A single cysteine lies within the binding site of this target, a DUF6894 domain-containing protein from Microvirga. It sits near the end of an alanine-rich helical stretch, which forms the site together with a long β-strand.

Target sequence: MPRFYFDVRDGAKFMPDDAGVELDSLEAAQRVAAEAAAEAAAKIGQDCLLQDDAQDVRVEVRNEHRQRVLTVTVSLEIHRVEPPPCA

Starting minibinder, 91 residues: HEEEEANAANGPMVEMTAEVERERPGLRARHTITITAPAAAGPPAEIVERRFRRGRYRIRIRIVRAAGISDELYRNMLEILERFIDAAVAQ

Predicted structure:
Amino acid sequence: MPRFYFDVRDGAKFMPDDAGVELDSLEAAQRVAAEAAAEAAAKIGQDCLLQDDAQDVRVEVRNEHRQRVLTVTVSLEIHRVEPPPCA
Amino acid sequence: HEEEEANAANGPMVEMTAEVERERPGLRARHTITITAPAAAGPPAEIVERRFRRGRYRIRIRIVRAAGISDELYRNMLEILERFIDAAVAQ
Repeated sequence: MPRFYFDVRDGAKFMPDDAGVELDSLEAAQRVAAEAAAEAAAKIGQDCLLQDDAQDVRVEVRNEHRQRVLTVTVSLEIHRVEPPPCA
Repeated sequence: HEEEEANAANGPMVEMTAEVERERPGLRARHTITITAPAAAGPPAEIVERRFRRGRYRIRIRIVRAAGISDELYRNMLEILERFIDAAVAQ
């Protein structure tokens, strides 16, 4: 069974996947990566309501030959145009 | 005759982007997902764009589809865009 590795970049923090996961196909690996990115997007949306900077999470999928076969990036940008008039 | 492109991804690729935007007085927030994968060389990529609203969110989907991507992968990526949109607007 081919093995795929799902590295995560959370802003400046890099979290390599040393173990990997055996999956039947590249399509299966793509589903896993995209689901991980969707979960990160939900978390970013909740956390960024407390922050005012851009944040991103990137999931990079490598095969057992160290080739990158998929990248999923999720980001949130908050742009303040002007202060609210009340407070 | 095929065209060779030296873009950021080094060759042909599938790219799907969804932007979910909420605008209030004094604040804009934009949630973006981008999915890229390598694709076989072939005909020029097709660009598909969709725009719609869900509540007070504006949603823009842009897909650059290179030849060679399977229908199953394409559908899986679309489902992930939908989950992303749901997460961004519901919670």

Every structure and binding outcome here is a computer prediction, and none is measured.

At the start, the binder's second strand pairs with target residues T71 to H79 through backbone hydrogen bonds, while its second helix lies against target Q30, A34 and A41. Each step mutates the incumbent, the best design so far. Mutated positions always belong to the binder.

## Step 1: positions 23 and 35

Mutating E to R at position 23 and I to V at position 35 leaves predicted affinity about level, so the incumbent stays. Position 23, on the first strand, has no stable target contact either way. On the pairing strand, valine keeps isoleucine's contact with target V72 and adds L70, suggesting that either β-branched side chain suits this nonpolar patch.

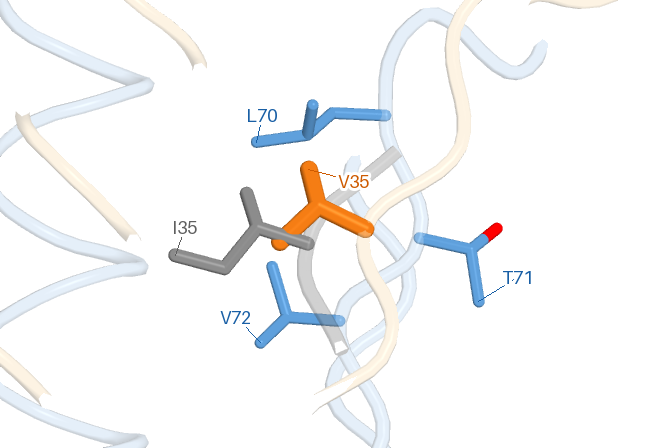
I to V at position 35, with the old side chain gray, the new one orange, and target L70, T71 and V72 blue. These views use one predicted model apiece and draw its polar contacts as dashes; the text counts only contacts that most of the models share.

## Step 2: positions 27 and 70

With L to R at position 27 and S to R at position 70, the design underperforms in silico and is dropped. Binder L27 rests against target I78 and R80, whereas arginine only grazes them. Binder R70, in a loop, forms a salt bridge with target E27, but binder F84 loses target A41 and V74. The lost packing may outweigh the new charge pair.

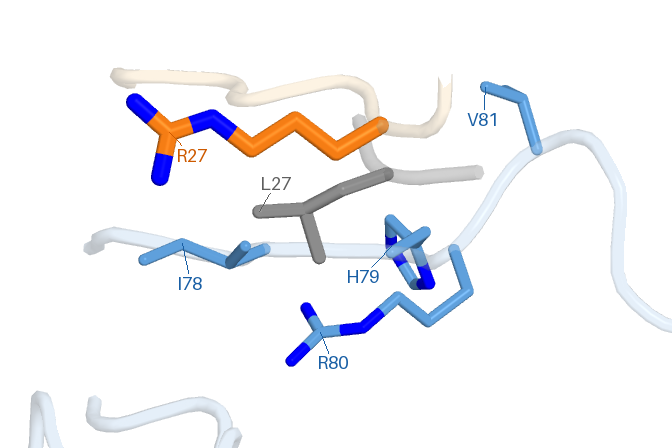
L to R at position 27, beside target I78, H79, R80 and V81.

## Step 3: positions 27 and 30

After L to M at position 27 and R to P at position 30, predicted affinity decreases sharply, and neither is kept. In the incumbent, L27 meets target I78 and R80, and R30 holds target E77 by both backbone hydrogen bonding and a salt bridge. The mutant cannot be placed reliably on the target. Proline, lacking both an amide hydrogen and a charge, is the likelier cause.

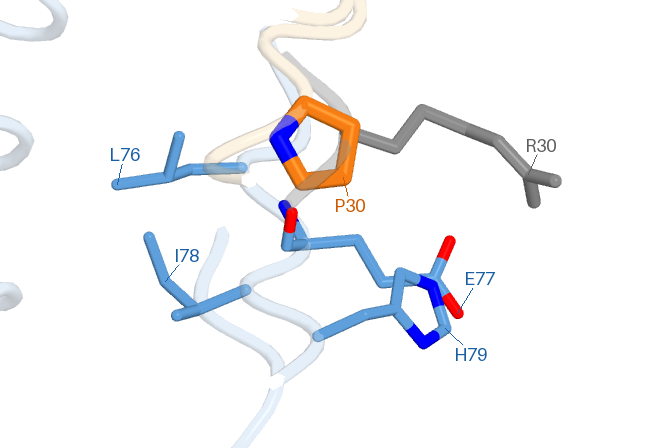
R to P at position 30, with target L76 to H79.

## Step 4: positions 16, 36 and 48

Combining M to S at position 16, T to I at position 36 and V to S at position 48 is computed to be favorable, giving a new incumbent. Strand positions 16 and 48 make no lasting target contact before or after, and position 36 keeps its backbone bond to target T71. The binder shifts, its I33 and P38 losing target V74 and V69 respectively. These contacts do not explain the gain.

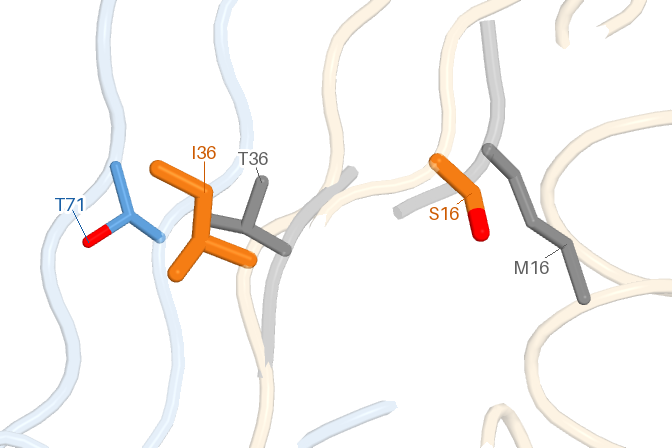
T to I at position 36 and M to S at position 16, with target T71.

## Step 5: positions 1 and 79

The design carrying H to N at position 1 and E to H at position 79 outperforms the incumbent in silico and replaces it. Position 1 stays unengaged. On the second helix, E79 no longer holds its initial salt bridge to target R31, and histidine now hydrogen-bonds to target E35, which a glutamate would tend to repel. Binder I80 also gains target A37, so the benefit may be spread out.

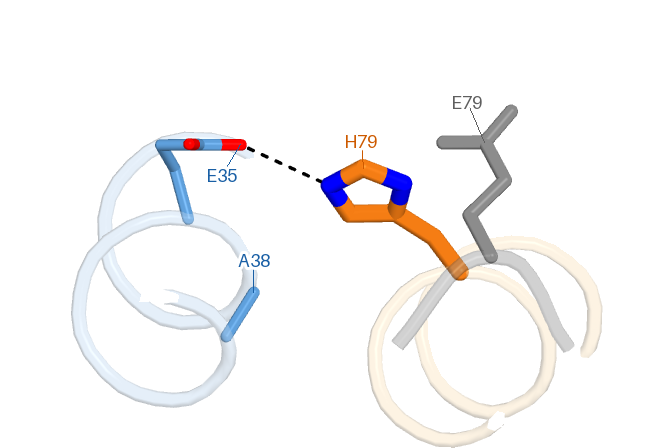
E to H at position 79, near target E35 and A38.

## Step 6: positions 22 and 33

With R to L at position 22 and I to V at position 33, predicted affinity increases, and both carry forward. Position 22 trades a faint contact with target G45 for one with L49. Valine settles against target V74, which isoleucine was only brushing. Binder H31 leaves target L76 for A41 and V74 and hydrogen-bonds to the S75 backbone. The smaller residue may let the strand seat more closely.

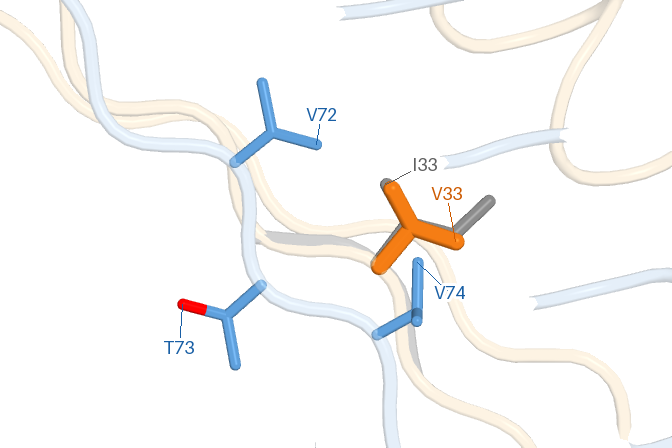
I to V at position 33, with target V72, T73 and V74.

## Step 7: positions 57 and 73

Together, Y to F at position 57 and L to F at position 73 are computed to be unfavorable and are discarded. Binder F57, on the fourth strand, meets target L49 more fully than tyrosine does, while helix position 73 retains target Q30 and L70. The contacts offer no clear reason for the decline.

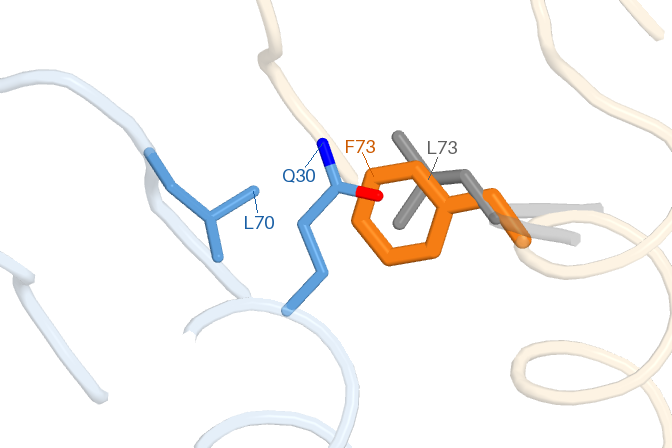
L to F at position 73, with target Q30 and L70.

## Step 8: positions 37, 72 and 91

A variant with A to Y at position 37, E to D at position 72 and Q to R at position 91 underperforms heavily in silico, so the incumbent stands. Tyrosine, despite its bulk, only skims target V69 and L70. Binder E72 forms a salt bridge with target R31, but the shorter aspartate sits against the like-charged target E27. Position 91 loses target Q46, the binder shifts, and its H31 gives up the contacts gained in step 6. Charge repulsion plausibly contributes, though no mutation is isolated.

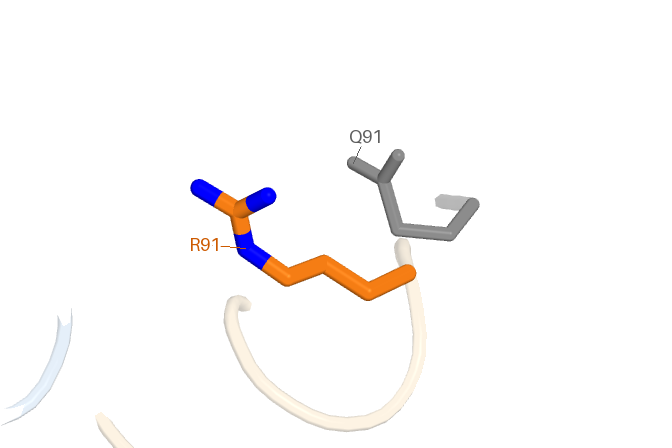
Q to R at position 91, with the old binder overlaid on the new pose and no target residue near enough to draw.

## Step 9: positions 28 and 36

Mutating R to P at position 28 and I to T at position 36 decreases predicted affinity, and the pair is set aside. Both positions keep their backbone bonds, to target H79 and T71 respectively, and proline also leans on H79. However, binder G26 loses its backbone bond to target V81. Proline may fray this end of the pairing, although undoing part of step 4 could also matter.

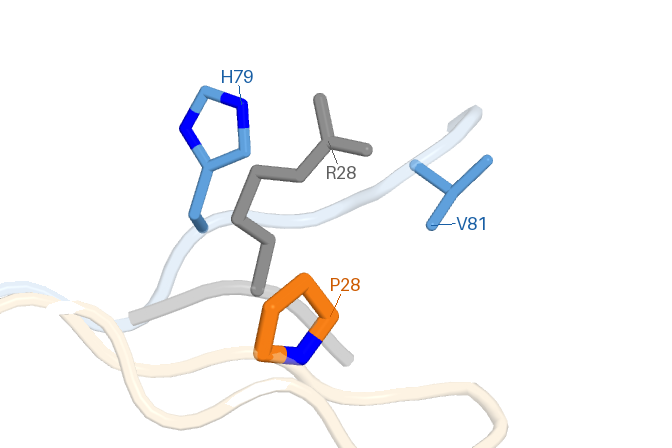
R to P at position 28, with target H79 and V81.

## Step 10: positions 56 and 91

R to K at position 56 and Q to R at position 91 are together computed to be neutral, leaving the incumbent in place. Loop position 56 stays out of steady contact, while the terminal residue exchanges target Q46 for L50. Arginine is tolerated here, which points toward the other mutations as the trouble in step 8.

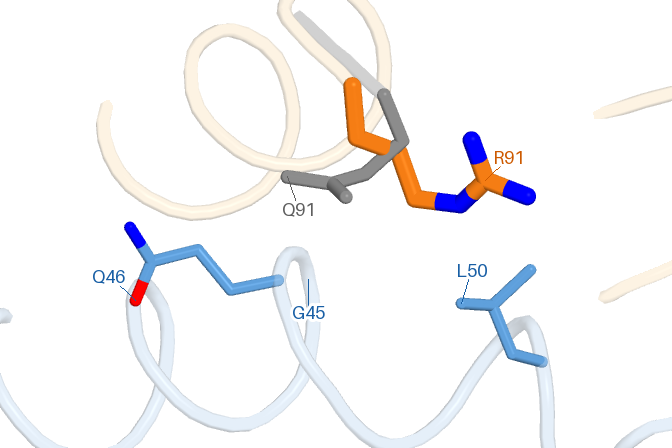
Q to R at position 91, near target G45, Q46 and L50.

## Step 11: positions 80 and 87

The pair I to A at position 80 and A to I at position 87 is computed to be strongly unfavorable and is rejected. Binder I80 spans target A34, A37 and A38, whereas alanine reaches only A38. Position 87 keeps target A42 and Q46 but loses G45, and binder H31 and V33 both lose target V74. A surface of such small residues probably demands a close match in size, which a hollow at 80 or added bulk at 87 could spoil.

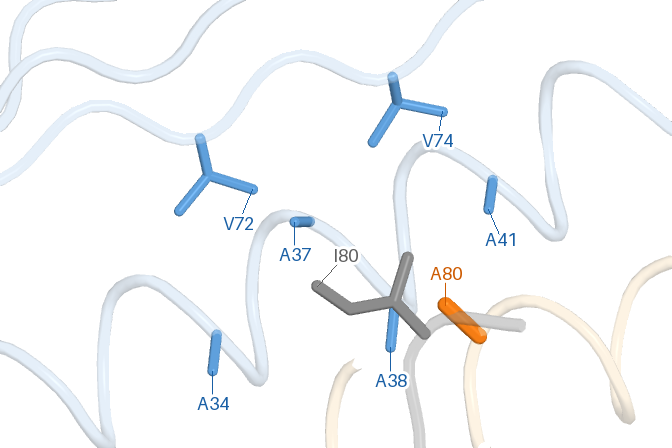
I to A at position 80, among target A34, A37, A38, A41, V72 and V74.

## Step 12: positions 37 and 56

After A to S at position 37 and R to E at position 56, predicted affinity hardly moves, and the incumbent remains. Serine, like alanine, lies at the fringe of target V69 and L70, and position 56 still has no partner. Binder H79 loses its hydrogen bond to target E35, suggesting that this bond is dispensable.

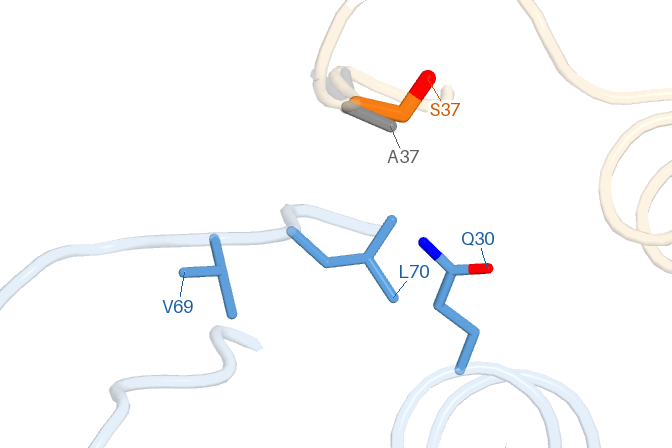
A to S at position 37, with target Q30, V69 and L70.

## Step 13: positions 27 and 29

L to Y at position 27 with A to V at position 29 roughly ties the incumbent in silico and is not adopted. Both original residues make only light contact at this stage. Tyrosine hydrogen-bonds to the backbone of target C48 and lies against L49, I78 and R80, while valine meets target L76. Added contacts need not improve a prediction.

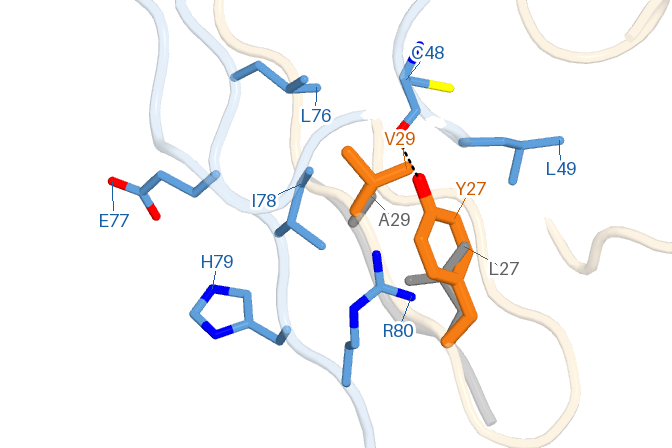
L to Y at position 27 and A to V at position 29, with target C48, L49 and L76 to R80.

## Step 14: positions 29 and 31

With A to L at position 29 and H to L at position 31, the design outperforms in silico and becomes the incumbent. Binder L29 reaches target C48 and I78, bridging helix and strand where alanine makes only glancing contact. Binder L31 gives up histidine's hydrogen bond and its contact with target A41, but lies along target V74, S75 and L76. The leucines probably fill this nonpolar groove better, though their separate shares are unknown.

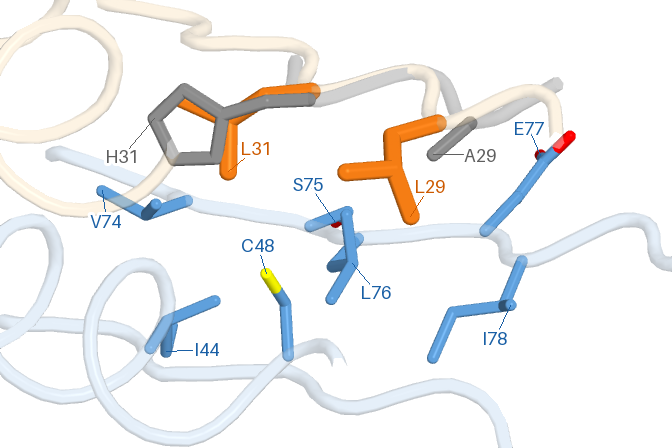
H to L at position 31 and A to L at position 29, with target I44, C48 and V74 to I78.

## Step 15: positions 3, 37 and 91

Mutating E to H at position 3, A to H at position 37 and Q to S at position 91 makes little computed difference, and none is retained. Position 3, on the first helix, has no steady partner, and binder H37 merely brushes target V69 and L70, much as alanine does. Serine keeps target Q46 but loses L49, consistent with a tolerant terminus.

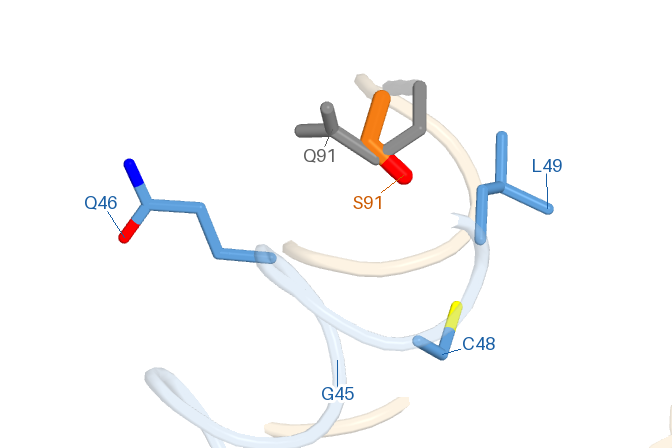
Q to S at position 91, near target G45, Q46, C48 and L49.

## Step 16: positions 2, 6 and 28

E to F at position 2, A to I at position 6 and R to Y at position 28 leave predicted affinity essentially unchanged, so the incumbent holds. Position 2 remains unengaged, and binder I6 firms up a contact with target Q67. Tyrosine rests on target H79 while preserving the backbone bond, which may matter more here than the side chain.

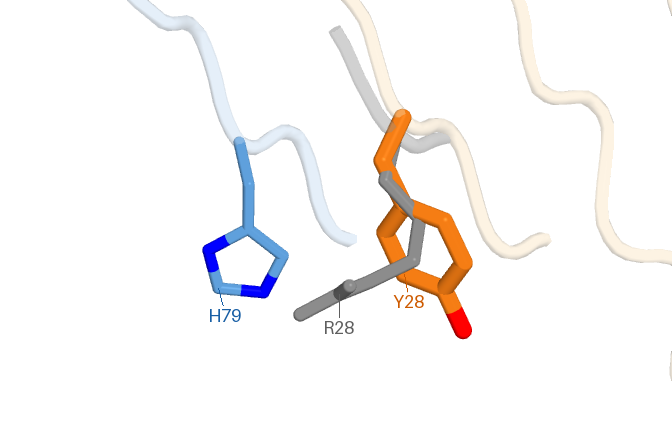
R to Y at position 28, beside target H79.

## What the target wants

The best design comes from step 14 and also carries the mutations of steps 4, 5 and 6. It far outperforms the start in silico, with a confidently predicted interface.

Final sequence: NEEEEANAANGPMVESTAEVELERPGLRLRLTVTIIAPAAAGPPAEISERRFRRGRYRIRIRIVRAAGISDELYRNMLHILERFIDAAVAQ

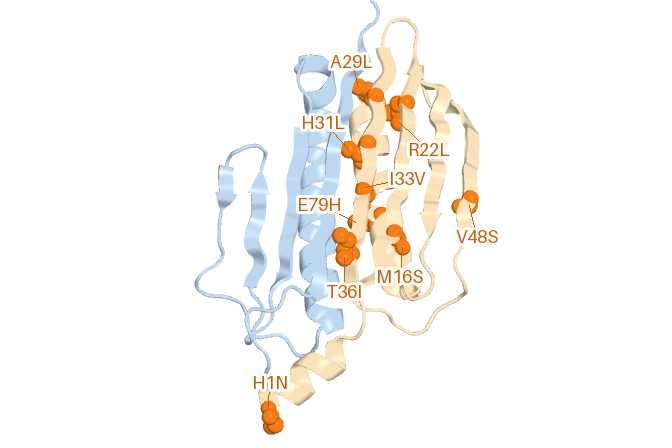
The final complex, with the target pale blue, the binder pale orange and side chains that differ from the start as orange spheres.

The predictions favor unbroken backbone pairing from binder positions 26, 28, 30, 32, 34 and 36 to the target stretch from V81 back to T71, with binder R30 adding a salt bridge to target E77. Between these, they favor aliphatic side chains: leucines at 29 and 31 toward target C48, V74, L76 and I78, valine at 33, and isoleucine or valine at 35.

On the binder's second helix, the favored arrangement sets I80, F84 and a small A87 against the target's alanine- and glycine-rich face, with binder E72 and R83 pairing with target R31 and E39 respectively. Binder positions 56 and 91 appear tolerant. Although each was tried only alongside other mutations, the predictions argue against proline in the pairing strand, arginine at 27, aspartate at 72, paired phenylalanines at 57 and 73, and shrinking position 80 while enlarging 87.